Tuning a nanobody against a Lactobacillus glucose transporter subunit

A histidine sits on a strand of PTS glucose transporter subunit IIA from Lactobacillus, a polar ring in a site otherwise rich in greasy side chains. That subunit is our target, and the binder is a nanobody. Every structure and every effect on binding described here is computed rather than measured.

Target sequence: MMNLFKKLLNKSNSLDIKNNEIITPLAGKIVNLETVSDPLFAQQIMGKTIAIKTNKISDIVNAPITGKIKALYPTGHAFGIESDSGLEVLVHIGIDTVNAKGKGFKILEHNQGERVKAGTPMVKVDFGKLSKTYDMLVFVVITKNIASKVEFKSLTEVEDNQIISI

Starting nanobody: QVQLVESGGGSAQPGGSLRLSCAVSGSTSRVKVMGWFRQAPGKQRELVARITRLFDTTNYADSVKGRFTISRDNGWNTVYLQSNSLKPEDSAVYYCNVKVISGSGRTLYDYWGQGTQVTVSS

The two are predicted to dock like this:
């Protein structure tokens, strides 16, 4: 466990991610928001949104930008990071997964207010177990944008640590 | 369902301040978004500020950024708009808005207050 986390952290530290670039928090297929049942996400109420579906039974959800952890739910189902330039990105794991009360989520040694780099492992997720009860789409939301107006690329699939912003 | 009561409107001098409040009564457990809109004569209603329950995510119209602050109480029963450095172009009827998720979770319903007038003299 410790060796795997350290290995993943070392990999994330070698990434050449520019300020205000957003990377995907996990690999998967991009899902059309029109098919999403939760209207807060489907209508992009909180900002520009993409939804990612993994085919993995278990995976680690990574930090999408470099910055300070502005919010980290104790249940592990959601976290938000704010960059030095004020770009804020929320990752929300599943629909209604606050109701899992932390089951199926393991926060990887982080605290609110801590600074992380893009690609830093944040939460280990048991998608296999959770998907029996919940729709396990992973949402990436630009909740606060910057003057240059960061946008998501038009993609159908994403790979580990792939840049998803333009 | 929910009922909205606005207060705090009135007149101000340029550069002045007003604090708007909106009390939300009824069951607030499904309130997901609270906000303020405004409508000046001859113009369309526009978003001023909103706050989303998930992480207290706030959004502001460009015309009010740095001057207006949206906030809420801990119970999500009241939303406030602190309106500083007021300008004549801020004159409008201000409406409280809340979005409530349906029992099925598939629909957001909008509820609106009756509006409160803000007038900034020129």
């Amino acid at each position: 466990m410790m060796n795997l986390f350290k290995k993943l952290l070392n990999k994330s530290n070698s990434l050449d991610i520019k300020n205000n670039e957003i990377i995907t928090p996990l690999a998967g297929k991009i899902v059309n928001l029109e098919t999403v049942s939760d209207p807060l996400f489907a209508q992009q109420i909180m900002g520009k949104t993409i939804a990612i579906k993994t085919n993995k039974i278990s995976d680690i959800v990574n930090a999408p930008i470099t910055g300070k952890i502005k919010a980290l739910y104790p249940t592990g189902h959601a976290f938000g990071i704010e960059s030095d330039s004020g770009l804020e990105v929320l990752v929300h794991i599943g629909i209604d997964t606050v109701n899992a009360k932390g089951k199926g989520f393991k926060i990887l040694e982080h605290n609110q207010g801590e600074r992380v780099k893009a690609g830093t492992p944040m939460v280990k997720v048991d998608f296999g177990k959770l998907s029996k009860t919940y729709d396990m789409l992973v949402f990436v939301v630009i909740t606060k944008n910057i003057a240059s107006k960061v946008e998501f690329k038009s993609l159908t699939e994403v790979e580990d640590n792939q840049i998803i912003s333009i | 369902q929910v009922q909205l009561v606005e207060s705090g409107g009135g007149s101000a001098q340029p550069g002045g301040s007003l604090r708007l409040s909106c009390a939300v009564s009824g069951s607030t457990s499904r309130v997901k978004v609270m906000g303020w809109f405004r409508q000046a004569p001859g113009k369309q209603r526009e978003l001023v500020a909103r706050i989303t329950r998930l992480f207290d995510t706030t959004n502001y119209a460009d015309s009010v950024k740095g001057r207006f602050t949206i906030s809420r109480d801990n119970g999500w029963n009241t939303v406030y708009l602190q309106s500083n450095s007021l300008k004549p172009e801020d004159s409008a009827v201000y409406y409280c808005n809340v979005k409530v998720i349906s029992g099925s979770g598939r629909t957001l319903y909008d509820y609106w207050g009756q509006g409160t007038q803000v007038t900034v003299s020129s």

Numbering runs sequentially along each chain, without an antibody scheme. At the start, the nanobody's CDR2 loop lies against target residues including M46, Y73, L90 and that histidine, H92, while CDR3 covers the target's P39, L40 and I45. All substitutions are in the nanobody, and each mutant is built on the best design so far, called the parent.

L54Q+G105W+L108W alters both loops. In the parent, L54 touches target M46 and H92 and hydrogen bonds through its backbone to Y73, G105 skims target residues 37 to 39, and L108 rests on target P39, L40 and I45. The result is predicted to be a looser binder than the parent. No reliable pose emerges, so the blame cannot be divided between the polar glutamine and the bulky tryptophans.

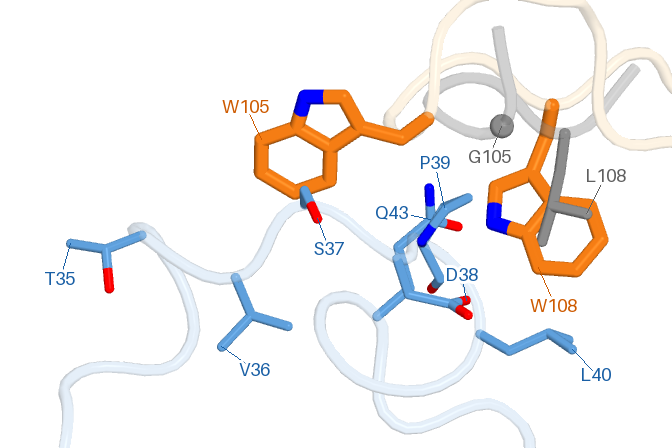
G105W and L108W are overlaid on the parent's pose near target D38, P39 and L40, with old side chains gray, new ones orange and target residues blue. Here and below, any dashes link polar atoms that lie close in one sampled model; the text goes by what most predictions agree on, which may be fewer bonds.

K32Q removes the charge from a CDR1 residue that leans on target L40. If it were made, binding would probably be about the same. Glutamine still reaches L40, which suggests that this contact does not need the charge. The parent keeps its lysine.

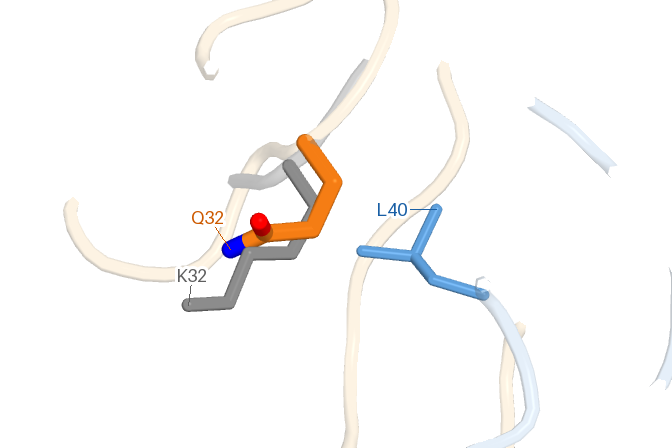
K32Q is shown beside target L40.

L108Y puts a tyrosine where leucine meets target P39, L40 and I45. Predicted affinity, set against the parent's, is lower. The mutant cannot be placed with confidence, so there are no contacts to explain the loss, though a hydroxyl may be unwelcome on this nonpolar patch.

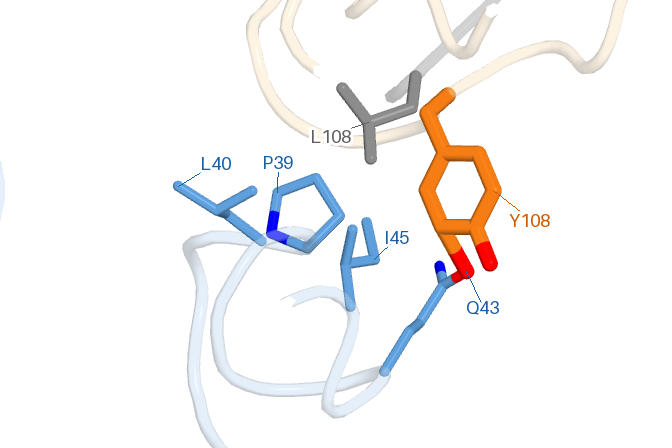
L108Y is shown with target P39, L40, Q43 and I45.

T52R+L54R+G105S replaces two residues lying on target M46 with arginines, and the glycine near target D38 with serine. Here is what that does in the model: it lowers affinity. No convincing pose remains. Long, charged side chains plausibly suit the methionine's surroundings poorly, but the three effects cannot be separated.

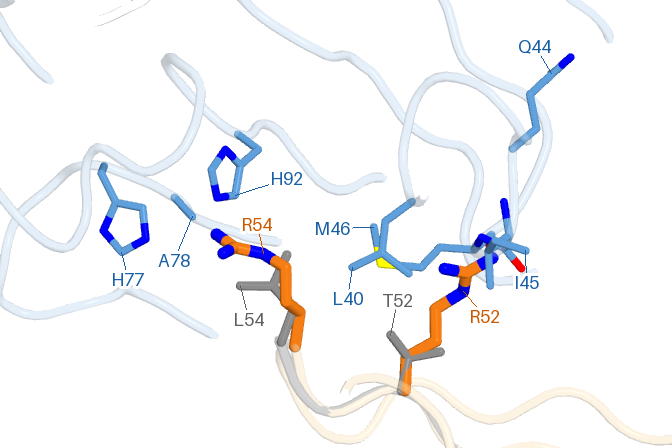
T52R and L54R are overlaid on the parent's pose near target L40, M46 and H92.

L108E swaps the leucine on target P39, L40 and I45 for an acid. This mutant is expected to bind less tightly than the parent. Its pose is uncertain, but a carboxylate generally pays heavily for leaving water to sit among hydrocarbons.

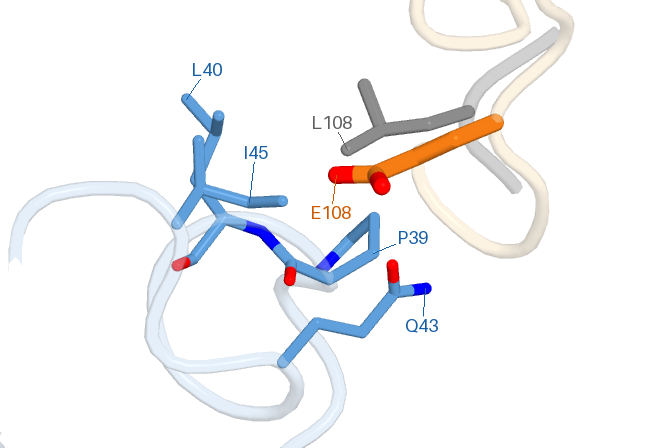
L108E is overlaid on the parent's pose beside target P39, L40, Q43 and I45.

T107Y enlarges a CDR3 residue that only grazes target P39. The resulting nanobody is modelled as about as tight a binder as the parent, and is not kept. Tyrosine also just brushes the proline, so its extra surface seems to go unused.

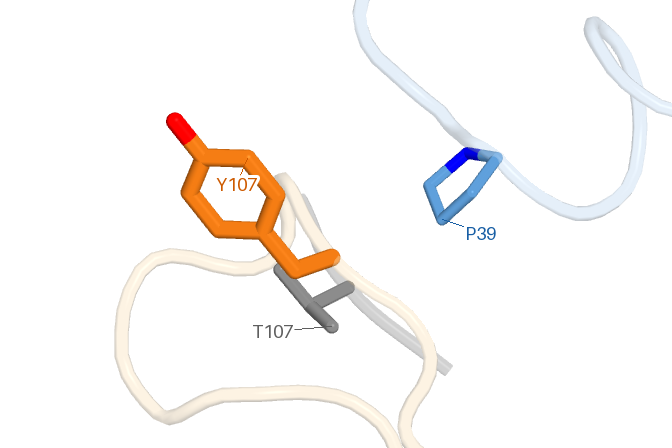
T107Y is shown near target P39.

T52V trades a hydroxyl for a methyl on a CDR2 residue that touches target M46. If it were made, binding would probably be greatly improved, and this mutant becomes the parent. Valine keeps the contact, the nanobody's T57 now reaches M46 as well, and its L108 slips off target L40. Threonine and valine have nearly the same shape, so the likely gain comes from no longer burying a polar group against methionine.

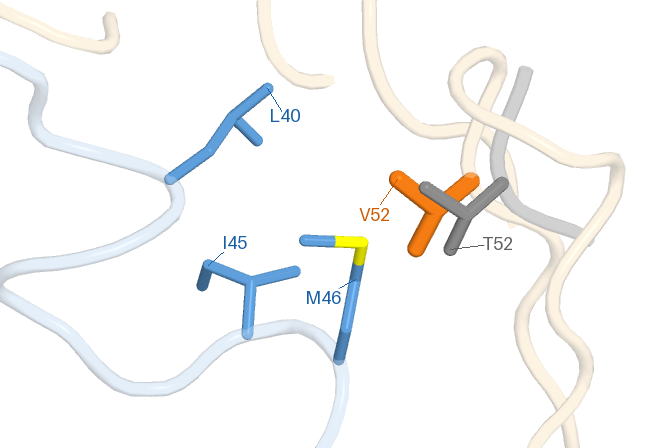
T52V is shown with target L40, I45 and M46.

T57I replaces the nearby threonine, which now sits against target M46 and T143. Computed affinity is higher than the parent's, and the substitution is carried forward. Isoleucine holds the same partners, while the nanobody's L54 gains contact with target Y73. A larger nonpolar side chain probably covers the methionine better.

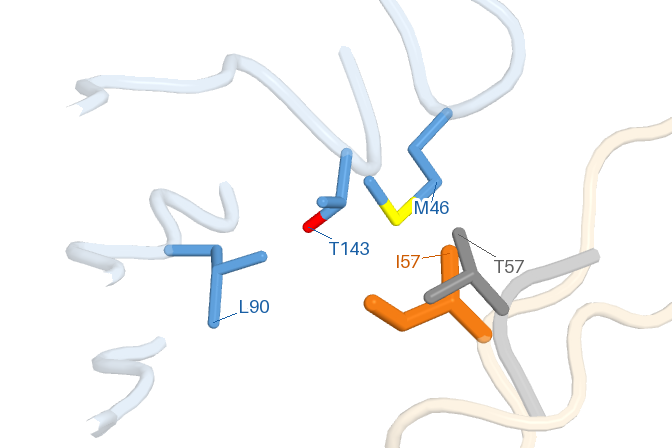
T57I is shown with target M46, L90 and T143.

N59D turns an asparagine that hydrogen bonds to the backbone of target T143 into an acid. What it does, by prediction, is leave affinity about unchanged, so the parent stays. Aspartate finds no lasting partner, and the nanobody's V33 and R50 lose their packing against target I45. The asparagine's hydrogen bond is apparently worth little.

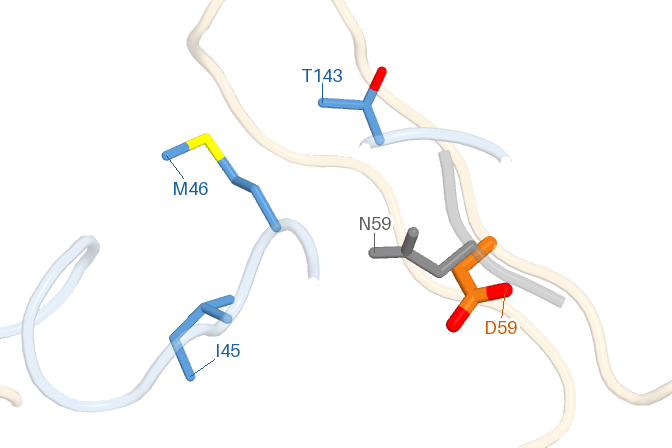
N59D is shown near target I45, M46 and T143.

F55I removes a ring nestled among target A71, Y73, A78 and L90. The mutant is predicted to bind less tightly than the parent. Isoleucine retains Y73 and L90 but misses both alanines, suggesting that a short, branched side chain fills this space less well than a flat ring.

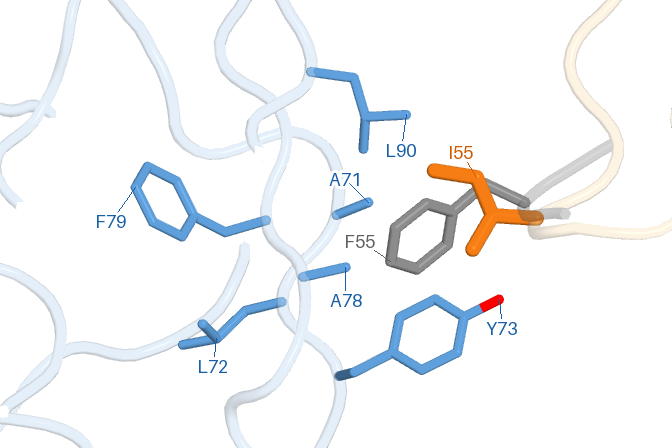
F55I is shown among target A71, Y73, A78 and L90.

Next comes L108E on the current parent, where the leucine touches target P39 and L40. The result is a far looser binder in the model. Glutamate stays against P39 and hydrogen bonds to target Q43, but gives up L40, and the nanobody's V33 leaves target I45. The new bond probably cannot repay the cost of putting a charge on a greasy surface.

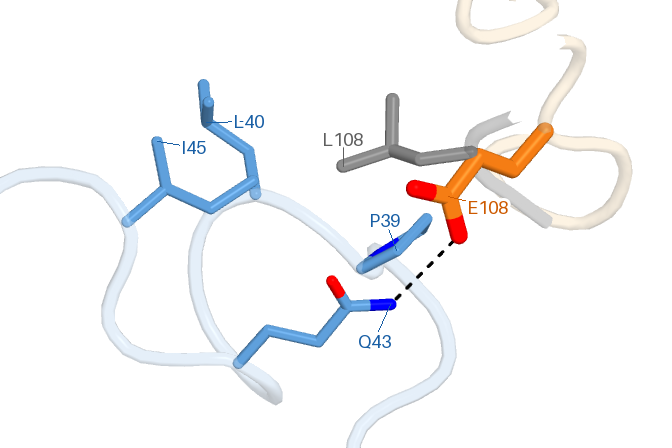
L108E is shown with target P39, L40, Q43 and I45.

F55H+T107S+L108F changes the ring among target A71, Y73, A78 and L90, the threonine grazing target P39, and the leucine on target P39 and L40. If these were made together, binding would probably be improved, and all three enter the parent. H55 keeps contact with target Y73 and L90 and hydrogen bonds to Y73 and H92. F108 spans target P39, L40 and Q43, while S107 remains marginal.

Elsewhere, the nanobody's V52 and L54 reach target L40, L54 exchanges target Y73 for F41, and R50 loses its hydrogen bond to the backbone of target I45. A ring with polar partners at 55 and broader nonpolar cover at 108 are both plausible contributors, but neither is tested alone.

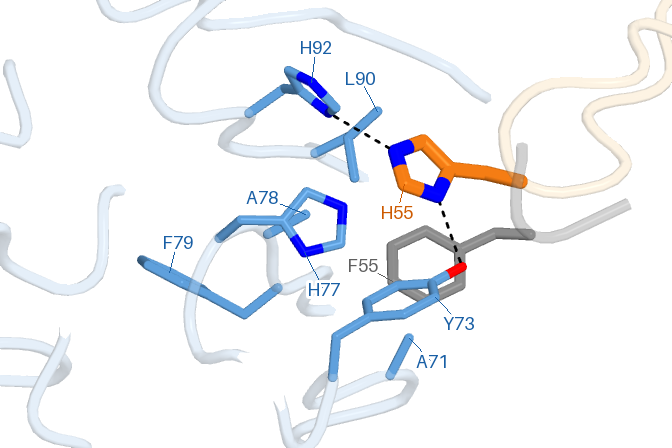
F55H is shown with target Y73, H77, L90 and H92.

G105D adds an acid where glycine passes lightly over target S37, D38 and P39. Its predicted affinity is lower than the parent's. Aspartate makes no stable contact, which leaves the cause open. Repulsion from target D38 is possible, as is a loop shape that needs glycine's flexibility.

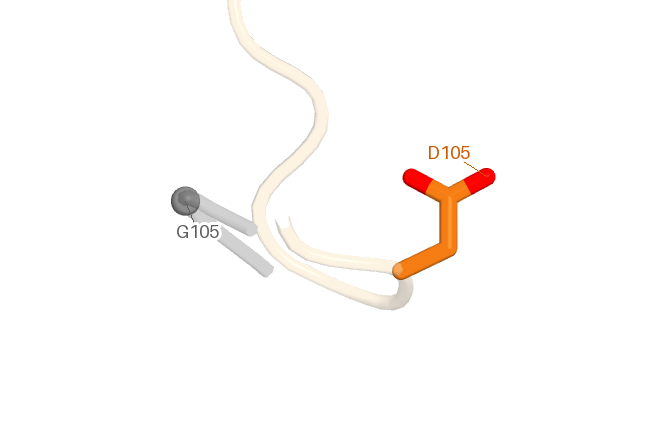
G105D is shown with the parent overlaid on the mutant's pose and no target residue near enough to draw.

L54Y+I57N+F108A reaches across the interface. The parent's L54 touches target L40, F41, M46 and H92, its I57 touches target M46 and T143, and its F108 touches target P39, L40 and Q43. Here is the computed effect: affinity falls sharply. No trustworthy pose is found. Crowding at 54, polarity at 57 and lost surface at 108 could each contribute.

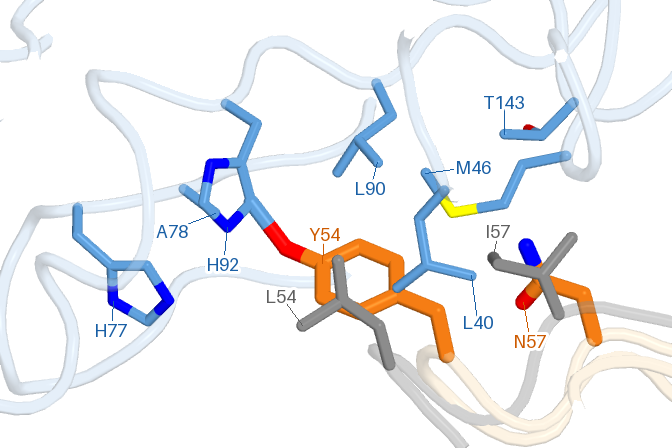
L54Y and I57N are shown with target L40, M46, H92 and T143.

V52A+I57L+N59R shrinks the valine on target L40 and M46, reshapes the isoleucine on target M46 and T143, and lengthens an asparagine that now hardly meets the target. This mutant is expected to bind less tightly than the parent. A52 loses L40, L57 keeps both partners, and R59 lies along target M46 and G47 while hydrogen bonding to the backbone of I45. Thinner packing at 52 may outweigh those additions, though the individual effects are unknown.

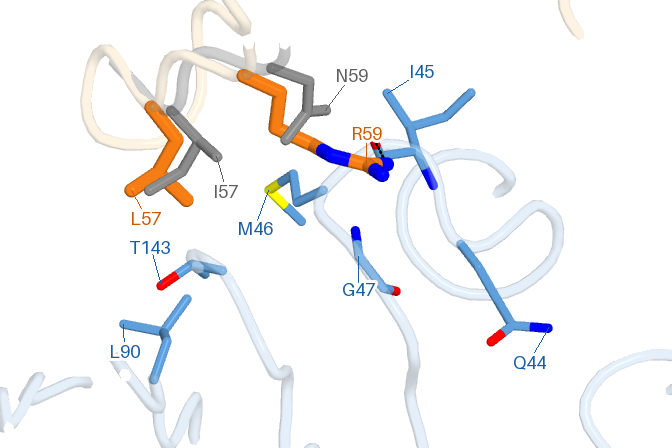
I57L and N59R are shown with target I45, M46, G47 and T143.

V52I+H55Y+F108L enlarges the valine on target L40 and M46 and the histidine bonded to target Y73 and H92, and restores leucine where phenylalanine covers target P39, L40 and Q43. The combination is predicted to give a looser binder than the parent. I52 and L108 both shift from target L40 to I45, and Y55 hydrogen bonds to target H77 and H92. The nanobody's L54 also loses target L40 and F41, so a general retreat from that helix may be the cause.

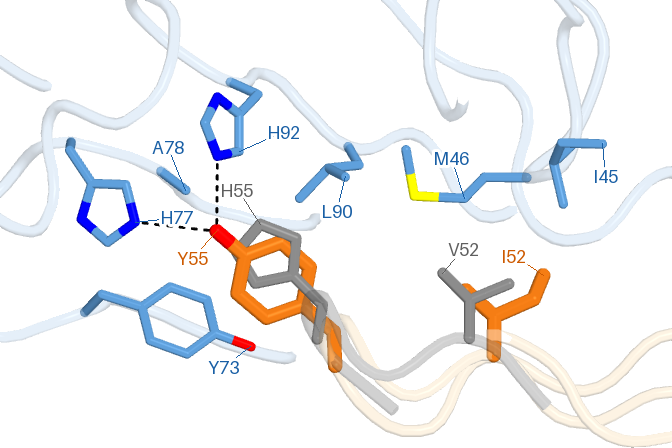
V52I and H55Y are shown with target I45, M46, Y73, H77 and H92.

L54R puts a charge in place of the leucine surrounded by target L40, F41, M46 and H92. If it were made, binding would probably be compromised. Arginine forms a salt bridge with target D38 and still touches L40, but abandons F41, M46 and H92. The ion pair appears to be a poor trade for leucine's snug fit.

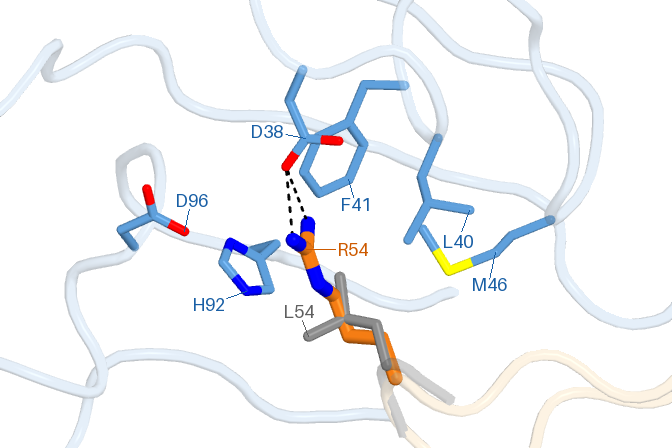
L54R is shown with target D38, L40, F41, M46 and H92.

V33I adds a carbon to a CDR1 residue resting on target I45. Modelled affinity comes out lower than the parent's. Isoleucine keeps I45 and gains target L40, so the contacts do not explain the loss.

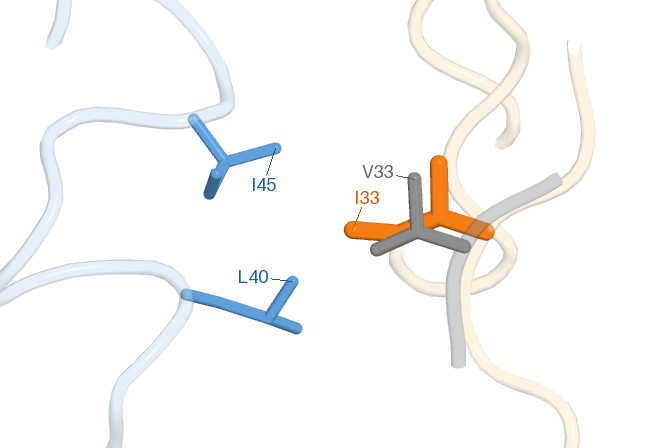
V33I is shown beside target L40 and I45.

The best design overall is T52V+F55H+T57I+T107S+L108F. It is predicted to bind far better than the starting nanobody, through a confidently modelled interface.

Final nanobody: QVQLVESGGGSAQPGGSLRLSCAVSGSTSRVKVMGWFRQAPGKQRELVARIVRLHDITNYADSVKGRFTISRDNGWNTVYLQSNSLKPEDSAVYYCNVKVISGSGRSFYDYWGQGTQVTVSS

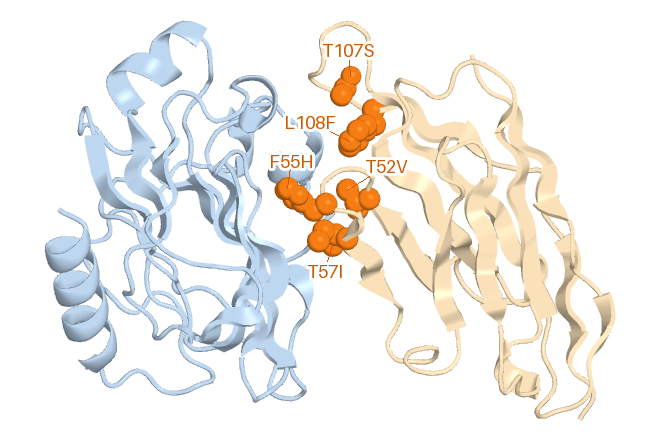
The whole final complex is shown with the target pale blue, the nanobody pale orange and the side chains that differ from the start as orange spheres.

The predictions favor a binder that covers the target's M46 and L40 with well-fitted nonpolar side chains from CDR2. Valine at 52 and isoleucine at 57 have the clearest support, since each helps on its own, and leucine at 54 is worth keeping. Position 55 seems to want a ring, and in the best design it is a histidine that hydrogen bonds to target Y73 and H92. In CDR3, position 108 calls for a hydrophobic side chain over target P39 and L40, with phenylalanine in the best combination. Around this core, the nanobody's V33 and R50 rest on target I45, I101 meets target P39, and framework D62 forms a salt bridge with target K149.

The predictions argue against arginine at 54, glutamate or tyrosine at 108, aspartate at 105 and isoleucine at 33 or 55, while positions 32, 59 and 107 tolerate the single substitutions tried. On this target, they do not favor giving up nonpolar packing around L40 and M46 to gain a hydrogen bond or a salt bridge.